# Nanobody mutations against a RelE/ParE family toxin

A helical glycine leaves a gap among the side chains of the target, a bacterial RelE/ParE family toxin from a type II toxin-antitoxin system. The starting binder, a 123-residue nanobody, lays a tryptophan over this spot. All structures and outcomes here are computed predictions, and none has been tested experimentally.

Target sequence: MSRSLAFRRQARQEFDAAGDWYERERSGLGQAFLAEVERVLQRVVSNPEAFPEVLEGIRKAVIKRFPYCLYFRIRGEVIVVLAVFHSARNPAVWRTRK

Starting nanobody: QLQLQESGPGLVKPSETLSLTCTVSGGSISVLFGAWGWIRQPPGKGLEWIGHILLGEPPKYNPSLENRVTISVDTSKNQFSLKLSSVTAADTAVYYCARVKNPWSRELSFDVRGQGTLVTVSS

Predicted starting complex, target first:
């Protein structure tokens, strides 16, 4: 049994904005982004401890083929996604998220 | 592999509420971020979009049905549902649950759908 998954509002907004942006850049690219995020999240909920801790309690997952990373925290039986963030952006934007 | 299956009564009386459930297997509805929706095909007619819901956002409905339709999600049961109130014979159709292929595309298309279930509205 996998843990359940929750997105913080800001992380959900980041995900939706990225998907929308990729789809506007090229038809079908948003769908490809969605597929890669889903693949990563299945791995995260199955084995979240396999992902490196980059700050106290915060782990990082790289999104294959896209310059985005997903940041999450394990809170009991729930995986909380804190950010879906372009690799080049300043991490200070999300570091204080709980 | 992701699979969707409709369930619910095949016969509904006029003026009552049509209620269907779609069970998702082979993946978690809370992790799969496509939009989850309902379409129908009345006898001898083309497919008609009823509505869909992207988890965490308000549902979107076909304007011709919006005052009678409710779509909801139960992530704990990995299910989503359709309620269509005040049915008439015109609501007789094969009903399908489906996943919208690309939630950001302007063109609706579906990458997975159920086998369909006939709902007859009859006295």
């Amino acid at each position: 049994m996998s843990r359940s998954l929750a997105f913080r509002r800001q992380a959900r907004q980041e995900f939706d904005a990225a998907g929308d942006w990729y789809e506007r850049e090229r038809s079908g690219l948003g769908q490809a982004f969605l597929a890669e995020v889903e693949r990563v999240l299945q791995r995260v909920v199955s084995n979240p401890e396999a992902f490196p801790e980059v700050l106290e309690g915060i782990r990082k997952a790289v999104i294959k083929r896209f310059p985005y990373c997903l940041y999450f925290r394990i809170r009991g039986e729930v995986i909380v996604v804190l950010a879906v963030f372009h690799s080049a952006r300043n991490p200070a934007v999300w570091r204080t998220r709980k | 592999q992701l699979q969707l299956q409709e369930s619910g009564p095949g016969l509904v009386k006029p003026s009552e509420t049509l209620s269907l459930t779609c069970t998702v297997s082979g993946g978690s509805i809370s992790v799969l971020f496509g939009a989850w929706g309902w379409i129908r095909q009345p006898p001898g007619k083309g497919l008609e979009w009823i509505g869909h819901i992207l988890l965490g956002e308000p549902p979107k409905y076909n304007p011709s049905l919006e005052n009678r339709v409710t779509i909801s999600v139960d992530t704990s049961k990995n299910q989503f549902s359709l309620k269509l109130s005040s049915v008439t014979a015109a609501d007789t159709a094969v009903y399908y649950c489906a996943r919208v292929k690309n939630p950001w595309s302007r063109e609706l298309s579906f990458d997975v759908r159920g086998q369909g279930t006939l709902v007859t509205v009859s006295s």

Numbering is sequential along each chain, with no antibody scheme. Every mutation is in the binder and is made on the baseline, the best design so far.

## P58→L

P58, in CDR2, has no lasting contact with the toxin. If the binder takes on P58→L, its predicted engagement with the target is enhanced.

L58 rests against toxin R12 and D16. Binder L54 gains toxin F15 and D16, and L55 gains toxin F7, although CDR1 loses some contacts. Leucine probably helps by reaching further and freeing the backbone from proline's ring. This design becomes the baseline.

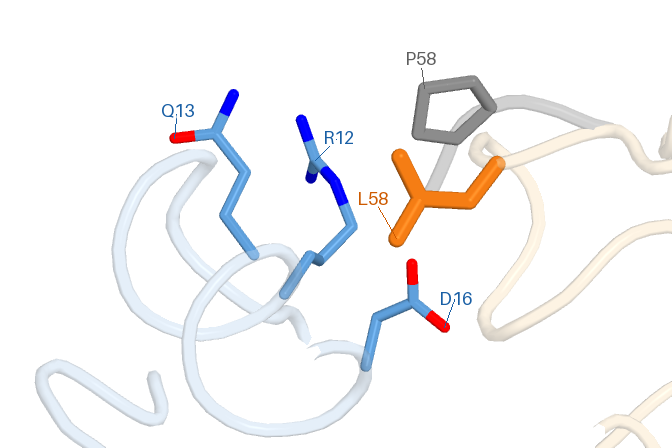
P58→L near toxin R12, Q13 and D16, with the old binder overlaid on the new pose, the old side chain gray, the new one orange and target residues blue. Only one of the repeated predictions is pictured each time, with dashes for its possible hydrogen bonds; a bond that most other predictions lack is treated as absent in the text.

## L55→I

Binder L55 lies against toxin F7, R12 and F15. L55→I is predicted to render the binder far less potent than the baseline.

I55 makes only a backbone hydrogen bond to toxin R12, the pose shifts, and binder L54 and L58 lose contacts. Isoleucine is just as oily but branches nearer the backbone, so shape appears to matter. The baseline stays.

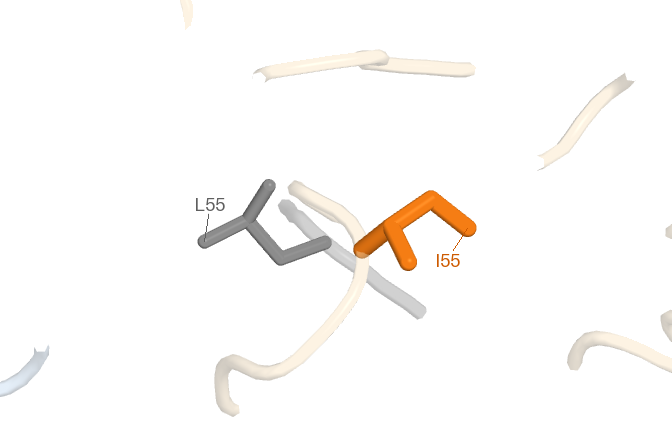
L55→I, with the old binder overlaid on the new pose.

## S30→F + F33→M

In CDR1, S30 grazes toxin S4 and L5, while F33 sits against toxin L5, F7 and L41. Per the model, the pair probably impairs recognition severely.

The binder docks differently, with F30 on toxin L41, Q42 and V45, and M33 on toxin L34. The new ring may draw the loop out of place, but the two effects cannot be separated. Neither mutation is kept.

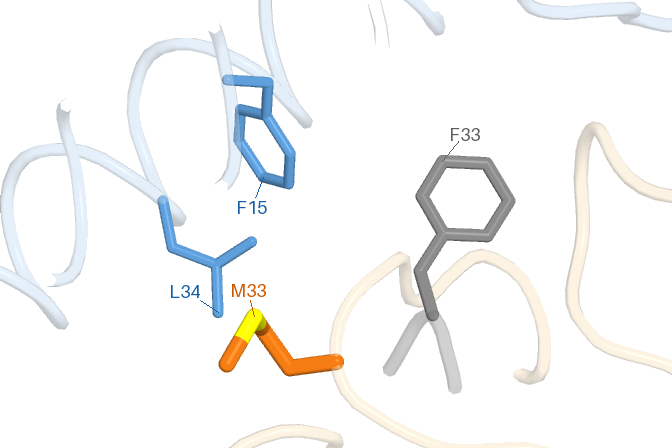
F33→M near toxin F15 and L34, with the old binder overlaid on the new pose.

## L55→D

This mutation puts a charge where binder L55 meets toxin F7, R12 and F15. Given L55→D, the model expects diminished binding.

D55 still touches toxin R12, without a salt bridge, and loses both phenylalanines. A short, charged side chain is probably a poor cover for aromatic rings. L55 stays.

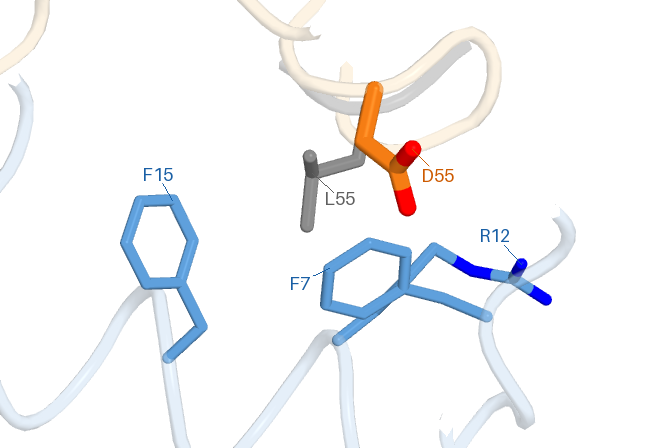
L55→D beside toxin F7, R12 and F15.

## R99→Y

R99, in CDR3, forms a salt bridge with toxin E38. If the binder takes on R99→Y, its predicted engagement is greatly impaired.

Y99 only brushes toxin E38. Binder L54 also comes off toxin F15 and D16, and L55 off toxin F7. Neutral tyrosine cannot replace the charge pair, which may help seat the other loops. R99 is retained.

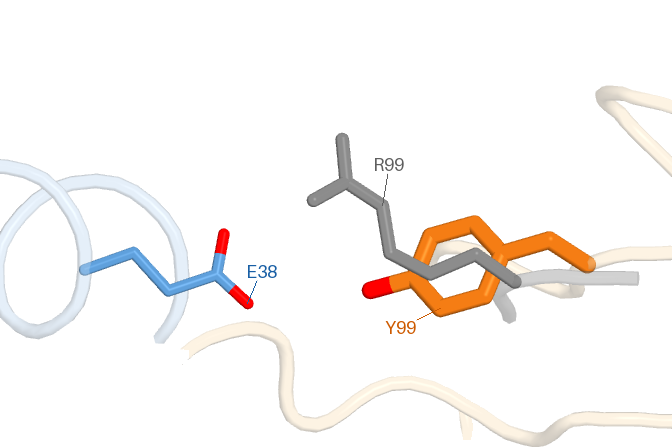
R99→Y beside toxin E38.

## K101→R + W104→F

Binder K101 leans on toxin Q31. W104 covers toxin G19, the helical glycine, along with F15, D16, D20, E23, G30 and L34, and hydrogen-bonds to D16. The pair may render the binder less potent than the baseline, the model predicts.

F104 covers the same residues but lacks the ring NH for hydrogen bonding. R101 hardly reaches toxin Q31, and binder L54 loses toxin D16. Any of these losses could contribute, and the baseline stands.

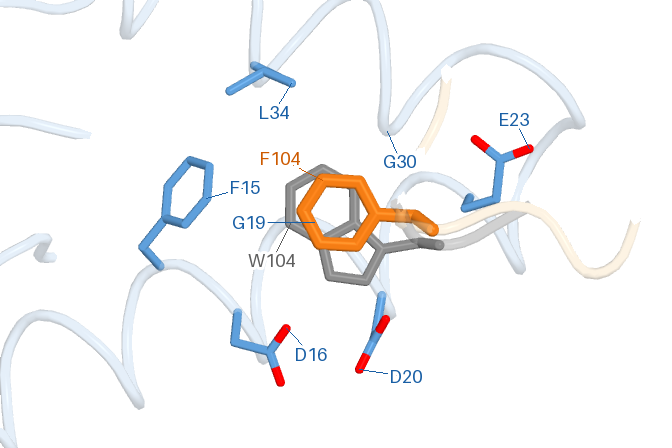
W104→F among toxin F15, D16, G19, D20, E23, G30 and L34.

## V31→L + V100→A

Both binder valines make only glancing contact, V31 with toxin L5 and V100 with toxin L34. Per the model, these mutations probably impair recognition by a wide margin.

L31 reaches toxin L5, Q42 and V45, while A100 has no stable partner. Binder L54 loses toxin F15 and D16, and L55 loses toxin F7, suggesting that CDR1 gains its contacts at CDR2's expense. Both valines stay.

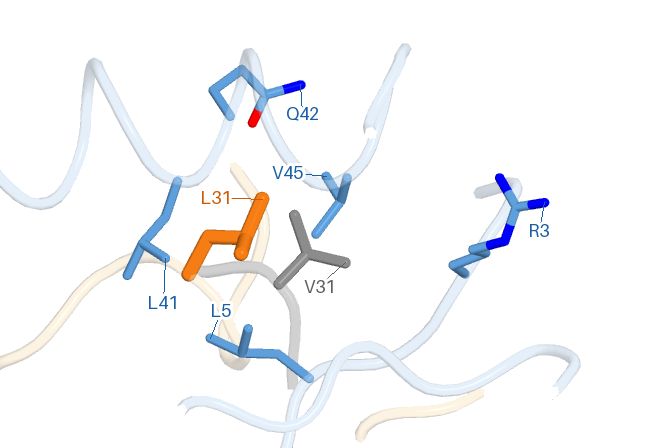
V31→L near toxin R3, L5, L41, Q42 and V45.

## L58→Q + N102→T

Binder L58 rests on toxin R12 and D16, while N102 hydrogen-bonds to toxin E23 and touches Q31. Given this pair, the model expects greatly diminished binding.

No reliable pose emerges, so contacts cannot explain the result. Glutamine is more polar than leucine and threonine has less reach than asparagine, and either change could matter. The design is set aside.

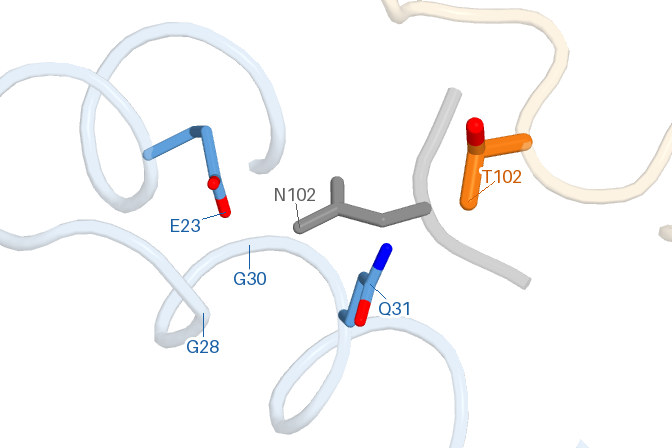
N102→T near toxin E23, G28, G30 and Q31.

## E57→D + W104→F + S105→K

Binder E57 forms a salt bridge with toxin R12, W104 covers the patch around toxin G19, and S105 skims toxin E23. If the binder takes on all three mutations, its predicted engagement is impaired.

D57 loses the bridge and only grazes toxin A6 and F7, while F104 gives up toxin D16 and L34. K105 lies along toxin E23 and hydrogen-bonds to S27, and binder K60 pairs with toxin D20. These gains apparently fall short of the losses, which include further CDR2 packing. The baseline is unchanged.

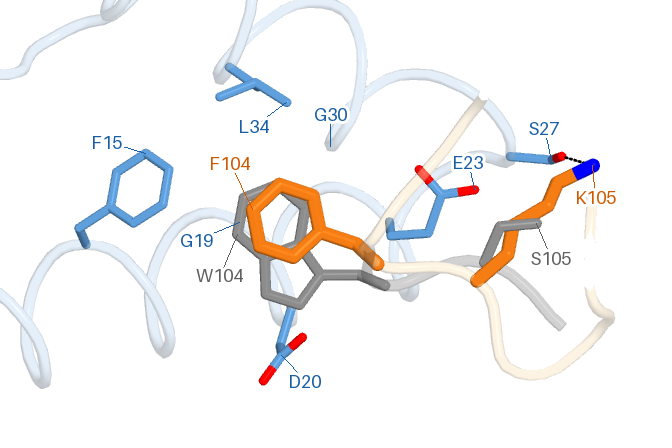
W104→F and S105→K near toxin F15, G19, D20, E23, S27, G30 and L34.

## S30→L + W104→N

Binder S30 lightly touches toxin S4 and L5, whereas W104 makes broad contact around toxin G19. The pair is predicted to render the binder far less potent than the baseline.

The model cannot place this design with confidence. Losing the large ring at 104 is a plausible cause, though S30→L may contribute. Neither is carried forward.

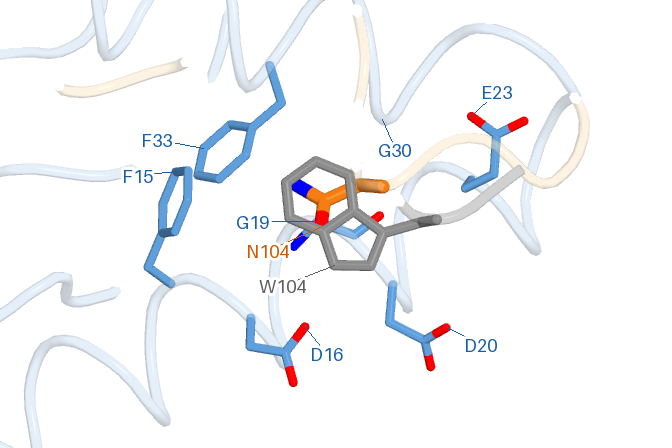
W104→N overlaid on the earlier pose, near toxin F15, D16, G19, D20, E23 and G30.

## K101→R + W104→Y + S105→G

In CDR3, K101 touches toxin Q31, W104 lies over toxin G19, and S105 brushes toxin E23. Per the model, the combination probably impairs recognition severely.

The pose is too uncertain to interpret. Tyrosine's hydroxyl might fit poorly, or glycine might loosen the loop, but no mutation is isolated. The baseline holds.

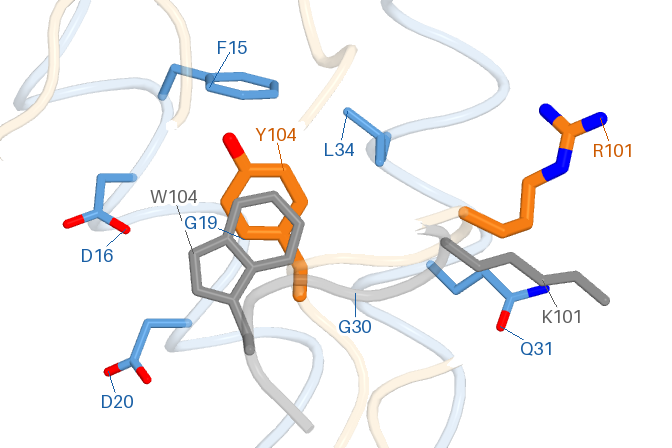
W104→Y and K101→R overlaid on the earlier pose, near toxin F15, D16, G19, D20, G30, Q31 and L34.

## E57→D + V100→E + W104→F

Binder E57 pairs with toxin R12, V100 grazes toxin L34, and W104 covers toxin G19 while bonding to D16. Given these mutations, the model expects improved binding.

The pose shifts. D57 holds toxin R12 through a salt bridge and a backbone hydrogen bond, touches A6 and bonds to the backbone of F7. F104 covers toxin F15, G19, D20, E23 and G30. Binder F33, G34 and L55 gain toxin Q42, E38 and L34 respectively, while contacts with toxin D16 fall away.

E57→D and W104→F fare worse alongside S105→K, so context matters. E100 has no lasting target contact and may act indirectly on how the binder sits. All three mutations enter the baseline.

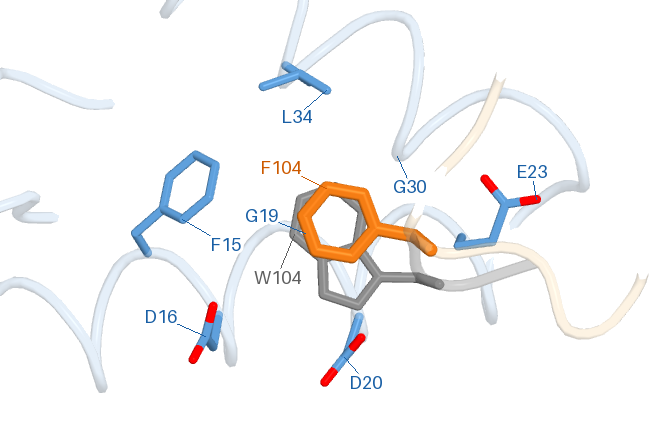
W104→F near toxin F15, D16, G19, D20, E23, G30 and L34.

## I29→G + S105→K

Binder I29 has no regular partner on the toxin, and S105 just reaches toxin E23. If the binder takes on this pair, its predicted engagement is enhanced.

K105 again lies along toxin E23 and hydrogen-bonds to S27. G29 stays clear of the target, and binder L32 replaces F33 on toxin L5. A long, positive side chain plausibly suits this acidic, polar edge, although glycine may also help by relaxing CDR1. Both mutations join the baseline.

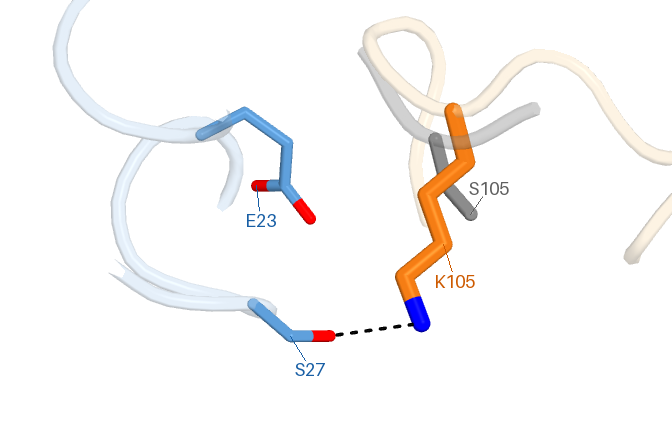
S105→K beside toxin E23 and S27.

## D57→E + E100→L

Binder D57 engages toxin A6, F7 and R12, while E100 makes no consistent contact. The pair is predicted to render the binder far less potent than the baseline.

E57 keeps the salt bridge and touches toxin A6 and F7, but the backbone-mediated hydrogen bonds with F7 and R12 disappear. L100 finds no partner. Glutamate may be too long for this pose, or an indirect benefit of E100 may be lost. D57 and E100 stay.

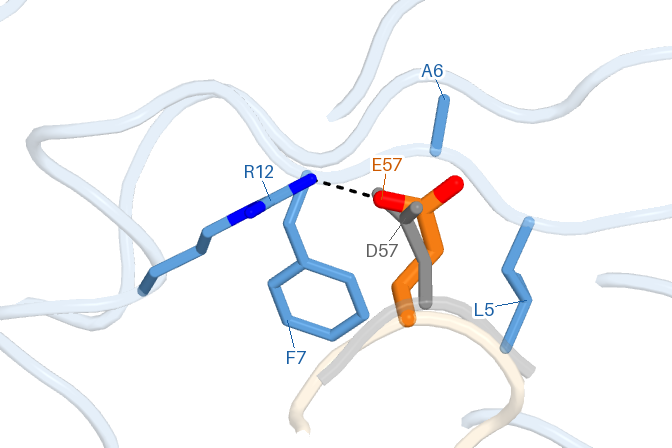
D57→E near toxin L5, A6, F7 and R12.

## L55→N + P59→E

Binder L55 now sits among toxin F7, F15, L34 and L41, and P59 skims toxin R12. Per the model, the pair probably impairs recognition.

N55 keeps toxin F7 and L41 but loses F15 and L34, and E59 forms no salt bridge with toxin R12. As with aspartate, a polar residue at 55 seems ill suited to this oily cluster, though replacing the proline may also carry a cost. Neither is adopted.

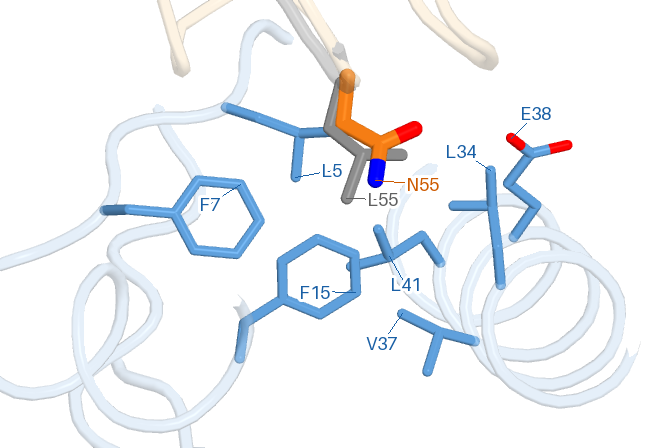
L55→N among toxin L5, F7, F15, L34, V37, E38 and L41.

## F33→W + G34→D + F104→L

Binder F33 rests on toxin E38, L41 and Q42, the G34 backbone bonds to toxin E38, and F104 covers the toxin G19 patch. Given these mutations, the model expects greatly diminished binding.

W33 spreads over toxin L5, L41, Q42 and V45. D34 keeps the backbone bond but brings negative charge close to toxin E38. L104 touches only toxin G30 and Q31, and binder N102 loses toxin E23 and Q31. Repulsion and the missing flat ring are both plausible causes. The baseline stays.

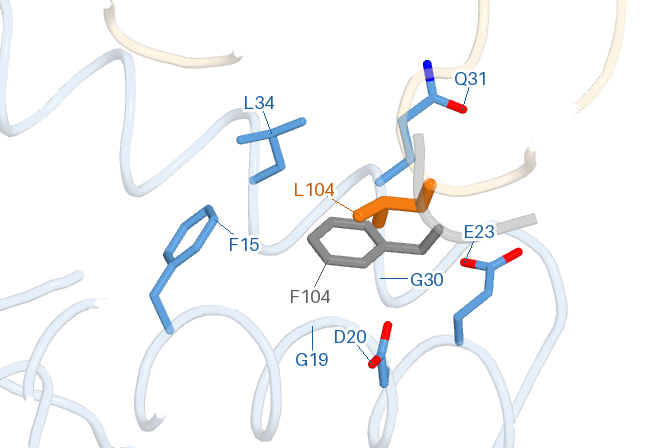
F104→L near toxin F15, G19, D20, E23, G30, Q31 and L34.

## I29→G + E57→D + P58→L + V100→E + W104→F + S105→K

The best design overall carries these six mutations. It is predicted to bind far better than the starting nanobody, and its interface is modelled with confidence.

Final sequence: QLQLQESGPGLVKPSETLSLTCTVSGGSGSVLFGAWGWIRQPPGKGLEWIGHILLGDLPKYNPSLENRVTISVDTSKNQFSLKLSSVTAADTAVYYCAREKNPFKRELSFDVRGQGTLVTVSS

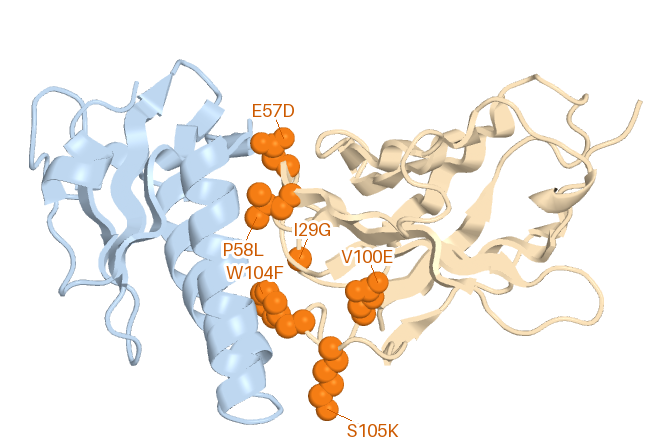
The final complex, with the toxin pale blue, the binder pale orange and side chains that differ from the start as orange spheres.

## What this target wants from a binder

In CDR2, the predictions favor leucines at 54, 55 and 58 over the hydrophobic surface around toxin F7 and F15. In the final pose, they favor a short acid at 57 that reaches both toxin R12 and the nearby backbone.

In CDR3, they favor tryptophan or phenylalanine at 104 over toxin G19, flanked by N102 and K105 at toxin E23 and S27. Binder R99 is worth retaining, although its early salt bridge is absent from the final interface. In CDR1, F33 and the G34 backbone meet the helix bearing toxin E38. Binder G29 and E100 accompany improvements without steady contacts of their own.

The predictions disfavor isoleucine or polar residues at 55 and tyrosine at 99. Less certainly, since the evidence comes from combined mutations, they also disfavor nonaromatic residues at 104, extra bulk at 30 or 31, and an acid next to toxin E38.